The target is a group-specific protein from Bacillaceae.

Target sequence: MYKKITPGVKISISRSISTAFEQYMKSIQWGENQADIVEFVANWKGYITSDASWYAKVDESVKEDPAFHKELAAKINQTIDKILNEKPTEEQMNLIELLQEQTNSEEYMYSCRAEARYIIEKLQEELEADDKKEAM

Starting binder: DEDEEAEERRKALYRTFRQLMNPEDEKAFEAFTLFIRILFTSDDDEAERLIEPAAELVDYSNPDFRDAFERLIRAAKQ

Here is the predicted structure of the unmutated complex.
Amino acid sequence: MYKKITPGVKISISRSISTAFEQYMKSIQWGENQADIVEFVANWKGYITSDASWYAKVDESVKEDPAFHKELAAKINQTIDKILNEKPTEEQMNLIELLQEQTNSEEYMYSCRAEARYIIEKLQEELEADDKKEAM
Amino acid sequence: DEDEEAEERRKALYRTFRQLMNPEDEKAFEAFTLFIRILFTSDDDEAERLIEPAAELVDYSNPDFRDAFERLIRAAKQ
């Protein structure tokens, strides 16, 4: 275990990866042919250097340490692996079915919990847009 | 069928992300670690020097991985 950072920072690393990953995948509409690990990592670095408080708290000497970079690589791998292997919940699957009926949408394919979350959000935005049209 | 399509999509996403991150593939993981160093180091000369070693750790028997890795690294540094 890499010992030059606190357990709290380690949790923050994993959370920042999860947040940036879901933001990245949303930006490419979960397009499997558009997903690129190199592009994601560059975006995540931008996210943590501008928005994540934990990165500013890490010593500059740690930020240049190859052992720290190895820890980051391991955390990225572990976090993405976890996200892609978590199955959607029954609640998510039922809600997607209902929202697809309400929006008359074509079926969206989804494979994991995070993708299901994206589909729900997208369908809810479509439903809200339909309601605003009718109110006009 | 819907279960089969979801599993195929998961495999496709997994393939894309695991090519450079597989911890059981020692060379691929080392290449990914060097890629992280290239992106995080403040020394531009070190970053440039690490590009070729990182690319050489990618499986050269698959030239598509090598070419994609090299192009993306160089683009990210511009």
């Amino acid at each position: 275990m890499y010992k030059k950072i606190t357990p709290g920072v380690k949790i923050s690393i994993s959370r920042s990866i999860s947040t940036a990953f879901e933001q990245y995948m949303k930006s490419i509409q979960w397009g499997e042919n558009q997903a690129d690990i190199v592009e994601f990592v560059a975006n995540w670095k931008g996210y943590i250097t501008s928005d994540a408080s934990w990165y500013a708290k890490v010593d500059e000497s740690v930020k240049e340490d190859p052992a720290f970079h190895k820890e980051l690589a391991a955390k990225i791998n572990q976090t993405i692996d976890k996200i892609l292997n978590e199955k959607p919940t029954e609640e998510q699957m039922n809600l997607i079915e209902l929202l697809q009926e309400q929006t008359n949408s074509e079926e969206y394919m989804y494979s994991c919990r995070a993708e299901a979350r994206y589909i729900i959000e997208k369908l809810q935005e479509e439903l809200e847009a339909d309601d605003k049209k009718e109110a006009m | 069928d819907e279960d089969e399509e979801a599993e195929e999509r998961r495999k496709a996403l997994y393939r894309t992300f695991r090519q450079l991150m597989n911890p059981e593939d020692e060379k691929a993981f080392e290449a990914f670690t060097l890629f992280i160093r290239i992106l995080f180091t403040s020394d531009d000369d070190e970053a440039e020097r690490l590009i070729e070693p990182a690319a050489e750790l990618v499986d050269y028997s698959n030239p598509d991985f090598r070419d994609a890795f090299e192009r993306l690294i160089r683009a990210a540094k511009q």

All structures and effects on binding described here were computed, and none has been tested experimentally.

The first mutant was A6F+M21Y, and the predicted verdict was neutral. F6 settled against target M109 and Y110, which alanine had only grazed, while Y21 kept N77 but lost methionine's packing on target I37 and I80. Gain and loss may have cancelled, and the starting binder remained the running best.

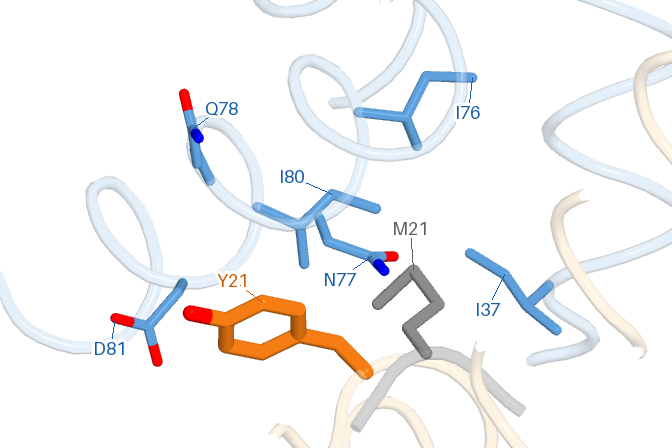
M21Y near target I37, N77 and I80, with the old side chain gray, the new one orange and target residues blue. Here and below, any dashes link polar atoms that lie close in one sampled model; the text follows the consensus of the predictions, so the two can differ.

With A6E+T16A+R18L, binding would probably be unchanged. E6 reached target S111, and A16 loosened its hold on target A35. L18 traded a salt bridge to target D81 for packing on I80 and L84, apparently a fair exchange. None was kept.

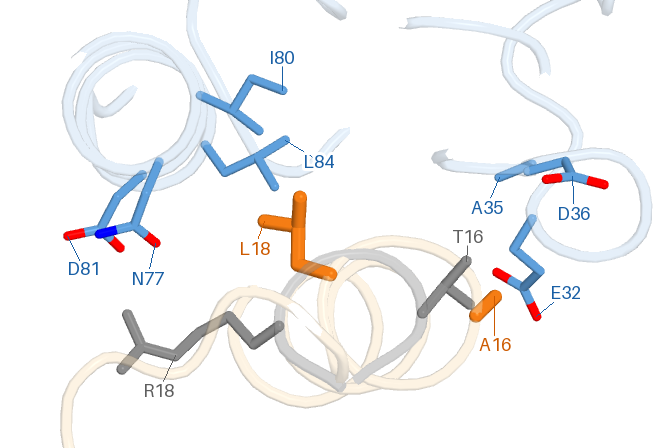
R18L and T16A with target A35, I80, D81 and L84.

A12M+D67R+A75I gave a predicted affinity gain and became the running best. M12 packed on target E32, and I75 brushed V38 and A42. Where aspartate had made no steady contact, R67 formed a salt bridge to target D36 and a hydrogen bond to the A35 backbone. Positive charge plausibly suited this acidic patch, though no swap was tested alone.

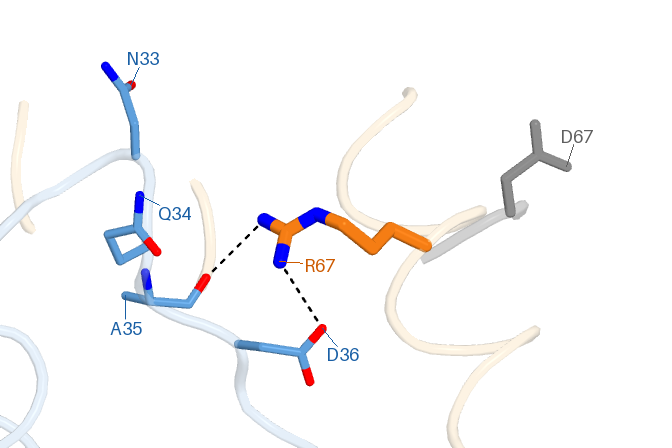
D67R beside target A35 and D36, with the old binder laid onto the new pose.

For F17Y+E46N, the computed verdict was a loss. N46 removed a like-charge pairing with target E64, but binder T41 lost its hydrogen bond to that residue. Y17 gave up target M25, touched I80, and brought a hydroxyl into a hydrophobic pocket, where it may have been poorly accommodated.

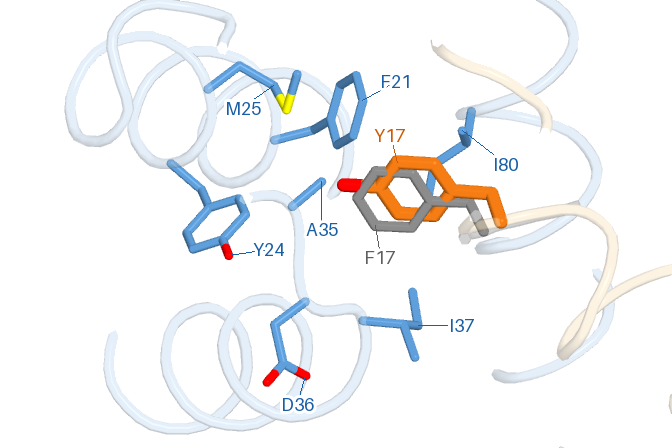
F17Y among target F21, M25, I37 and I80.

R10H+R71K would probably improve binding, and it became the running best. H10 kept arginine's hydrogen bond to target N85 and added one to the L84 backbone, while binder F17 gained packing on L84. K71 still lay against target D36, V38 and E39 but lost the D36 salt bridge, so the benefit may have come from helix 1.

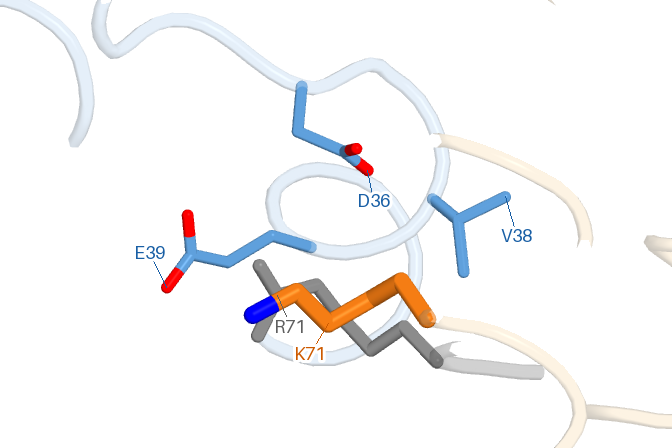
R71K against target D36, V38 and E39.

L39F+F40A+R67T led to a large predicted drop in affinity, with no reliable bound structure. Binder F40 had nestled among target W44, K45, I48, Y55 and L72, a space alanine could hardly fill. That seemed the likeliest cause, although L39 had also packed on target V41; R67 had by then only grazed D36.

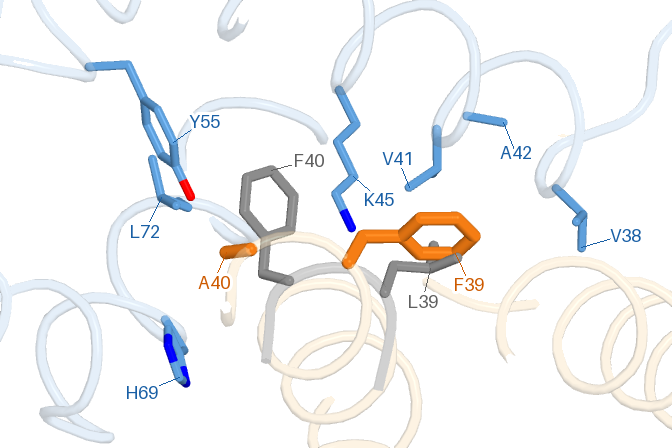
F40A and L39F near target V41, K45, Y55 and L72.

The modelled verdict on R9W+F17L was a heavy loss. Binder R9 had formed salt bridges to target E32 and E115 and a hydrogen bond to the W30 backbone; tryptophan merely packed on E32. L17 retained only target F21 from the phenylalanine's broad pocket. Either change could have been costly.

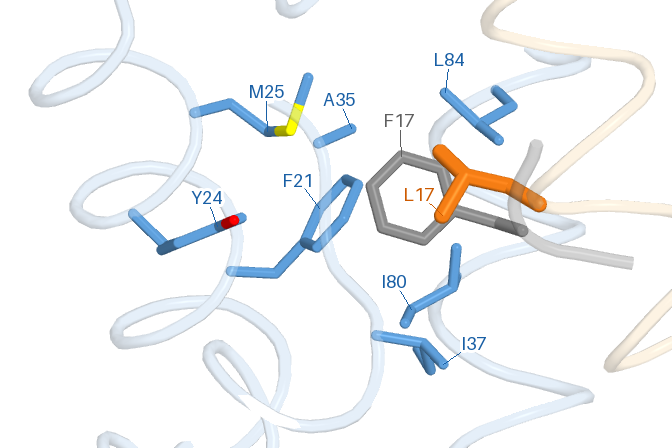
F17L with target F21, M25, I37, I80 and L84.

With E2H+I36Q+L39M, binding would probably be badly compromised. H2 relieved a like-charge pairing with target E107, and M39 added packing on V38 and A42. Q36, however, exchanged packing on target V41, H69, L72 and A73 for hydrogen bonds to H69, suggesting that polar contacts were a poor substitute there.

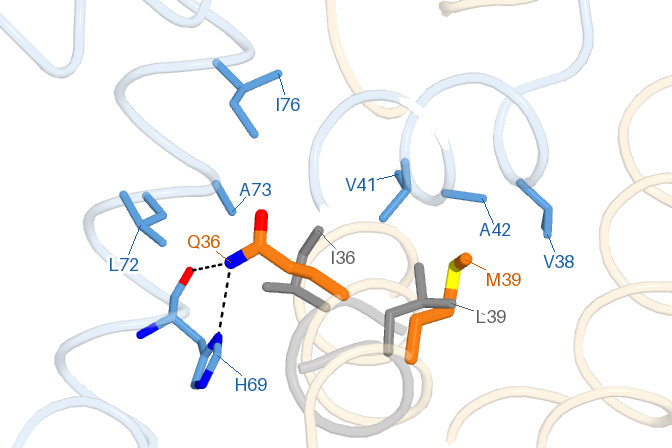
I36Q and L39M near target V38, V41, H69 and A73.

For F32Y+R37M+F40G, predicted affinity fell steeply, and the binder could not be placed with confidence. Glycine removed the binder's F40 ring, Y32 added a hydroxyl to a ring that had packed on target I37, V41, A73 and I76, and M37 removed the charge beside target P66 and H69. Their effects could not be separated.

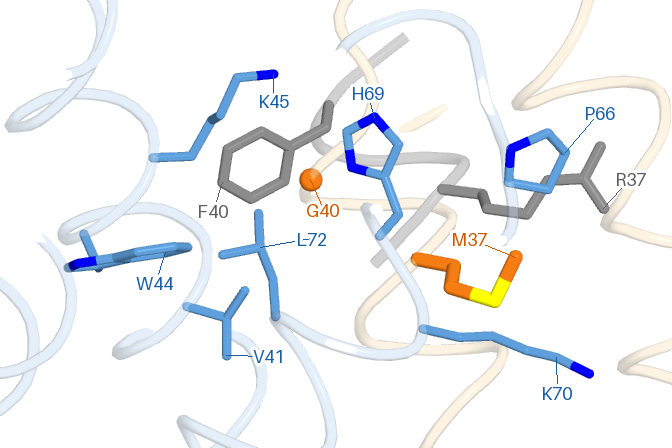
F40G and R37M near target W44, K45, P66 and H69.

R9F+K71R drew a predicted verdict of severe loss. R71 restored the salt bridge to target D36, but F9 only skimmed target E32, forfeiting arginine's salt bridges and backbone hydrogen bond. As with tryptophan, an aromatic ring seemed unable to replace a cation between the target's glutamates.

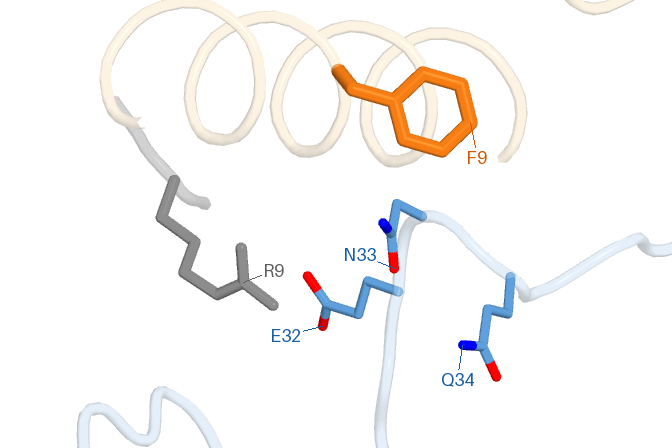
R9F near target E32, with the old binder laid onto the new pose.

F29R+I36H+K71R would probably weaken binding greatly. R29 abandoned phenylalanine's packing on target A73 and A74. H36 hydrogen-bonded to target W44 and H69 but lost V41 and A73, and R71 again paired with D36. Putting polar side chains on the nonpolar face of helix 2 was the likely problem.

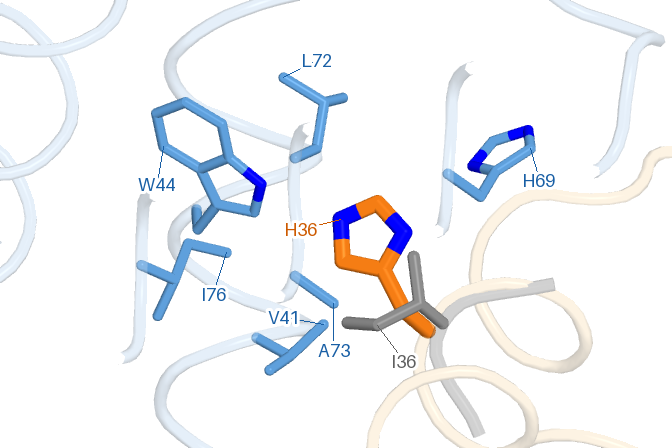
I36H among target V41, W44, H69 and A73.

F17W+F32S+R37F brought a large predicted affinity loss and no dependable model of the complex. Tryptophan may have crowded the pocket around target F21, serine could not span target I37, V41 and I76, and F37 removed the charge near H69. Any of these might have been responsible.

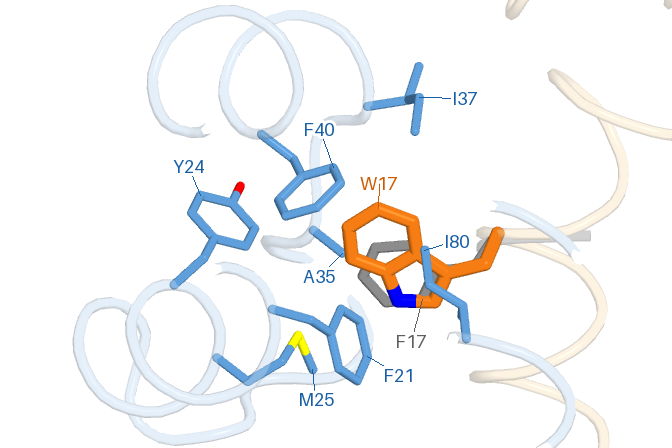
F17W with target F21, M25, I37 and I80.

On P23K+R37E, the computed verdict was a large loss, which the contacts did little to explain. K23 grazed target N77 as proline had, and E37 still packed on target P66 and H69. The charge reversal, in the vicinity of target E64, was one possible cause.

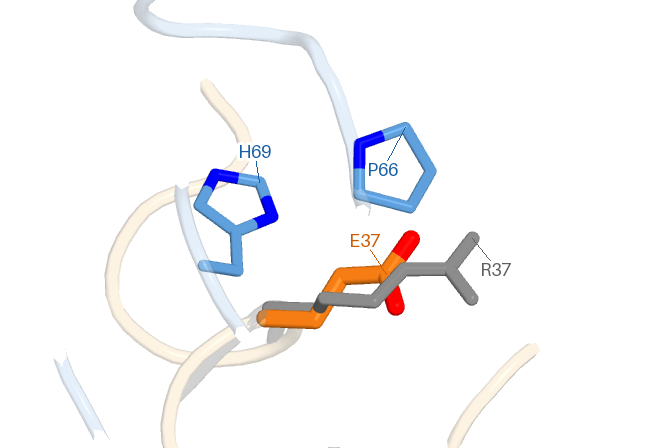
R37E against target P66 and H69.

With E5R+Y14D+F32V, binding would probably suffer badly. R5 gained a salt bridge to target E107, but D14 lost tyrosine's hydrogen bond to target D81 and its packing on L84. V32 just reached target A73, apparently too short for the surface phenylalanine had covered.

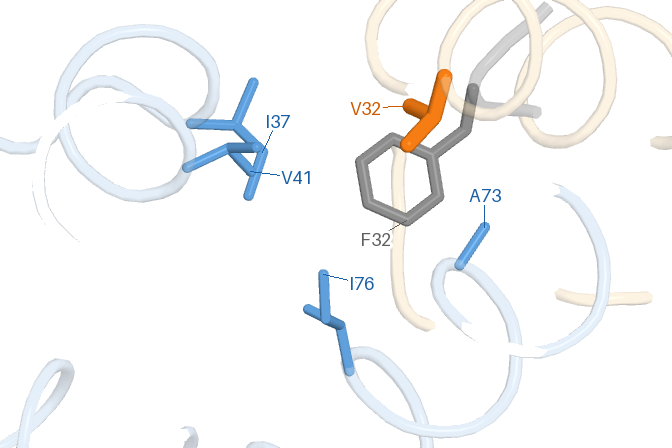
F32V near target I37, V41, A73 and I76.

H10F+F40I lowered the predicted affinity. F10 packed on target L84 and N85 but could not hydrogen-bond as histidine had. I40 held target W44 and K45 and touched H69, yet lost I48, Y55 and L72, suggesting that it filled the pocket only partly.

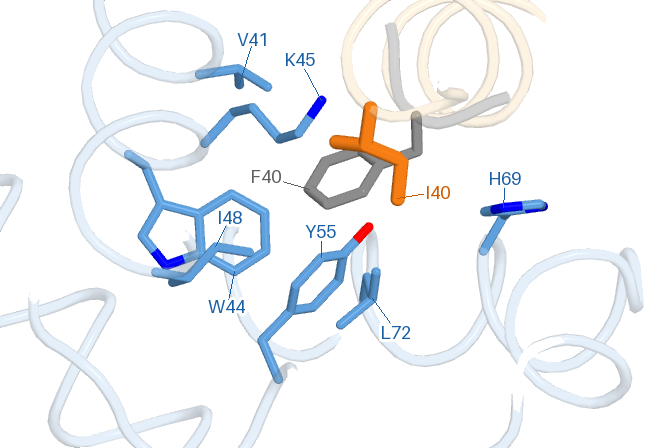
F40I among target W44, K45, I48, Y55 and L72.

The predicted verdict on L13I+R18L+D64Y was neutral. I13 exchanged target W30 for L84, and position 64 stayed clear of the target. L18 again replaced polar contacts with packing on target I80 and L84. The running best stood.

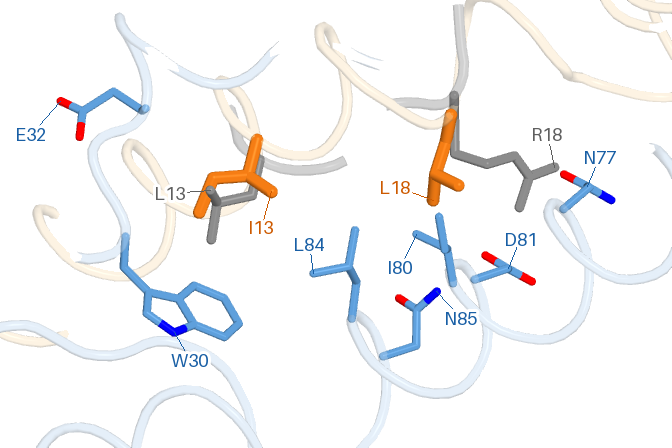
L13I and R18L near target W30, I80, D81 and L84.

R18L+I36V would probably strengthen binding greatly, and it became the running best. L18 gave up its polar links to target N77 and D81 and packed on I80, D81 and L84. V36 kept target H69 and A73 while releasing V41 and L72. Both earlier mutants with R18L had been neutral, which pointed toward valine or the combination. A smaller nonpolar side chain may have let helix 2 seat better, though the contacts did not establish this.

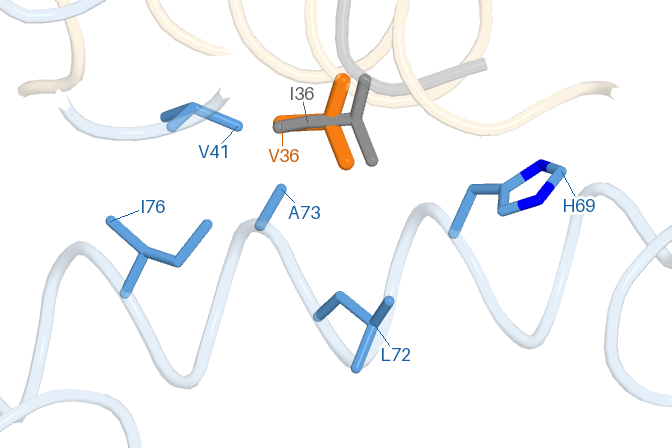
I36V with target V41, H69, L72 and A73.

M21A+P23T left predicted affinity about level and was not kept. A21 lost packing on target I37, I76 and I80 but hydrogen-bonded to N77 through its backbone, and T23 packed on N77. As with M21Y, the methionine's packing appeared dispensable.

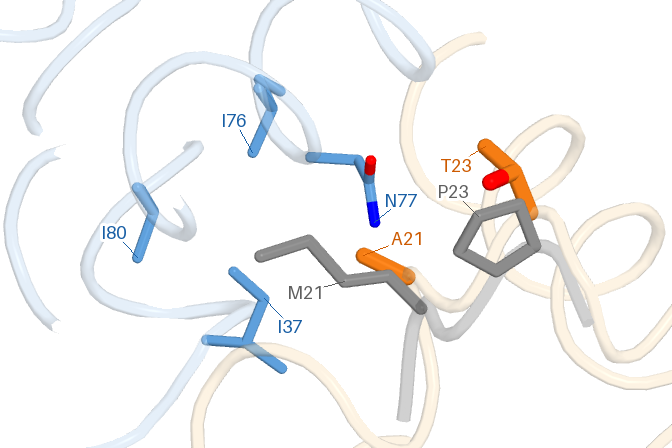
M21A and P23T near target I37, I76, N77 and I80.

For L13I+R37N+L72V, the modelled verdict was a large loss. I13 traded target W30 for E32, V72 kept target V38, and N37 hydrogen-bonded to target H69 but lost P66. Since L13I had appeared in a neutral mutant, suspicion fell mainly on losing binder R37.

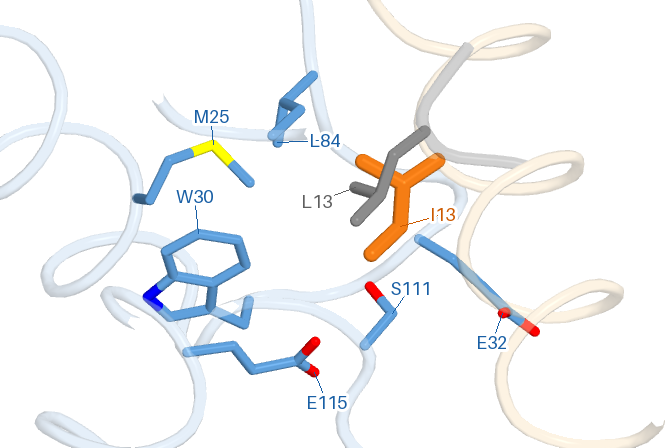
L13I near target W30, E32 and L84.

The best design overall carried R10H+A12M+R18L+I36V+D67R+R71K+A75I. It had a confidently modelled interface and was predicted to bind far better than the starting binder.

Final binder: DEDEEAEERHKMLYRTFLQLMNPEDEKAFEAFTLFVRILFTSDDDEAERLIEPAAELVDYSNPDFRRAFEKLIRIAKQ

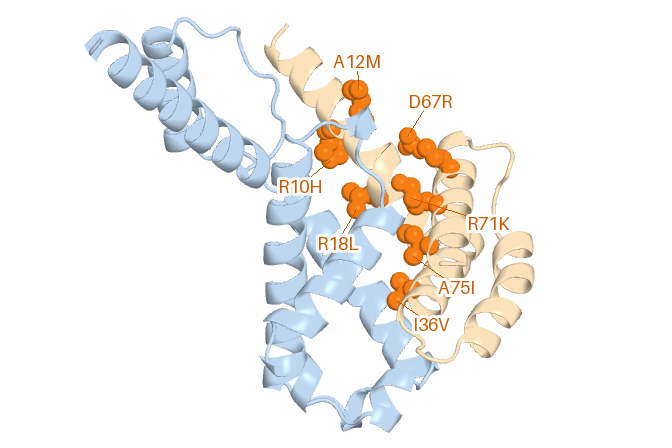
The final complex, with the target pale blue, the binder pale orange and side chains that differ from the start as orange spheres.

Because the swaps came in groups, each positional preference is an inference. The predictions favored phenylalanines in the main hydrophobic sites: binder F17 among target F21, M25, I37 and I80, binder F32 on target I37, V41, A73 and I76, and binder F40 among target W44, I48, Y55 and L72. They also favored a small nonpolar residue at binder position 36, against target H69 and A73, and accommodated leucine at 18, over target I80 and L84.

Around that core, they favored binder R9 between target E32 and E115, binder R37 beside target P66 and H69, and a hydrogen-bonding residue such as binder H10 at target N85. Binder positions 6 and 21 looked tolerant. The changes to avoid were replacing either of those arginines, resizing the three phenylalanines or adding hydroxyls to them, putting polar residues at binder 29 or 36, and placing an acid at binder 14 near target D81. New salt bridges or hydrogen bonds generally did not make up for lost hydrophobic packing in the predictions.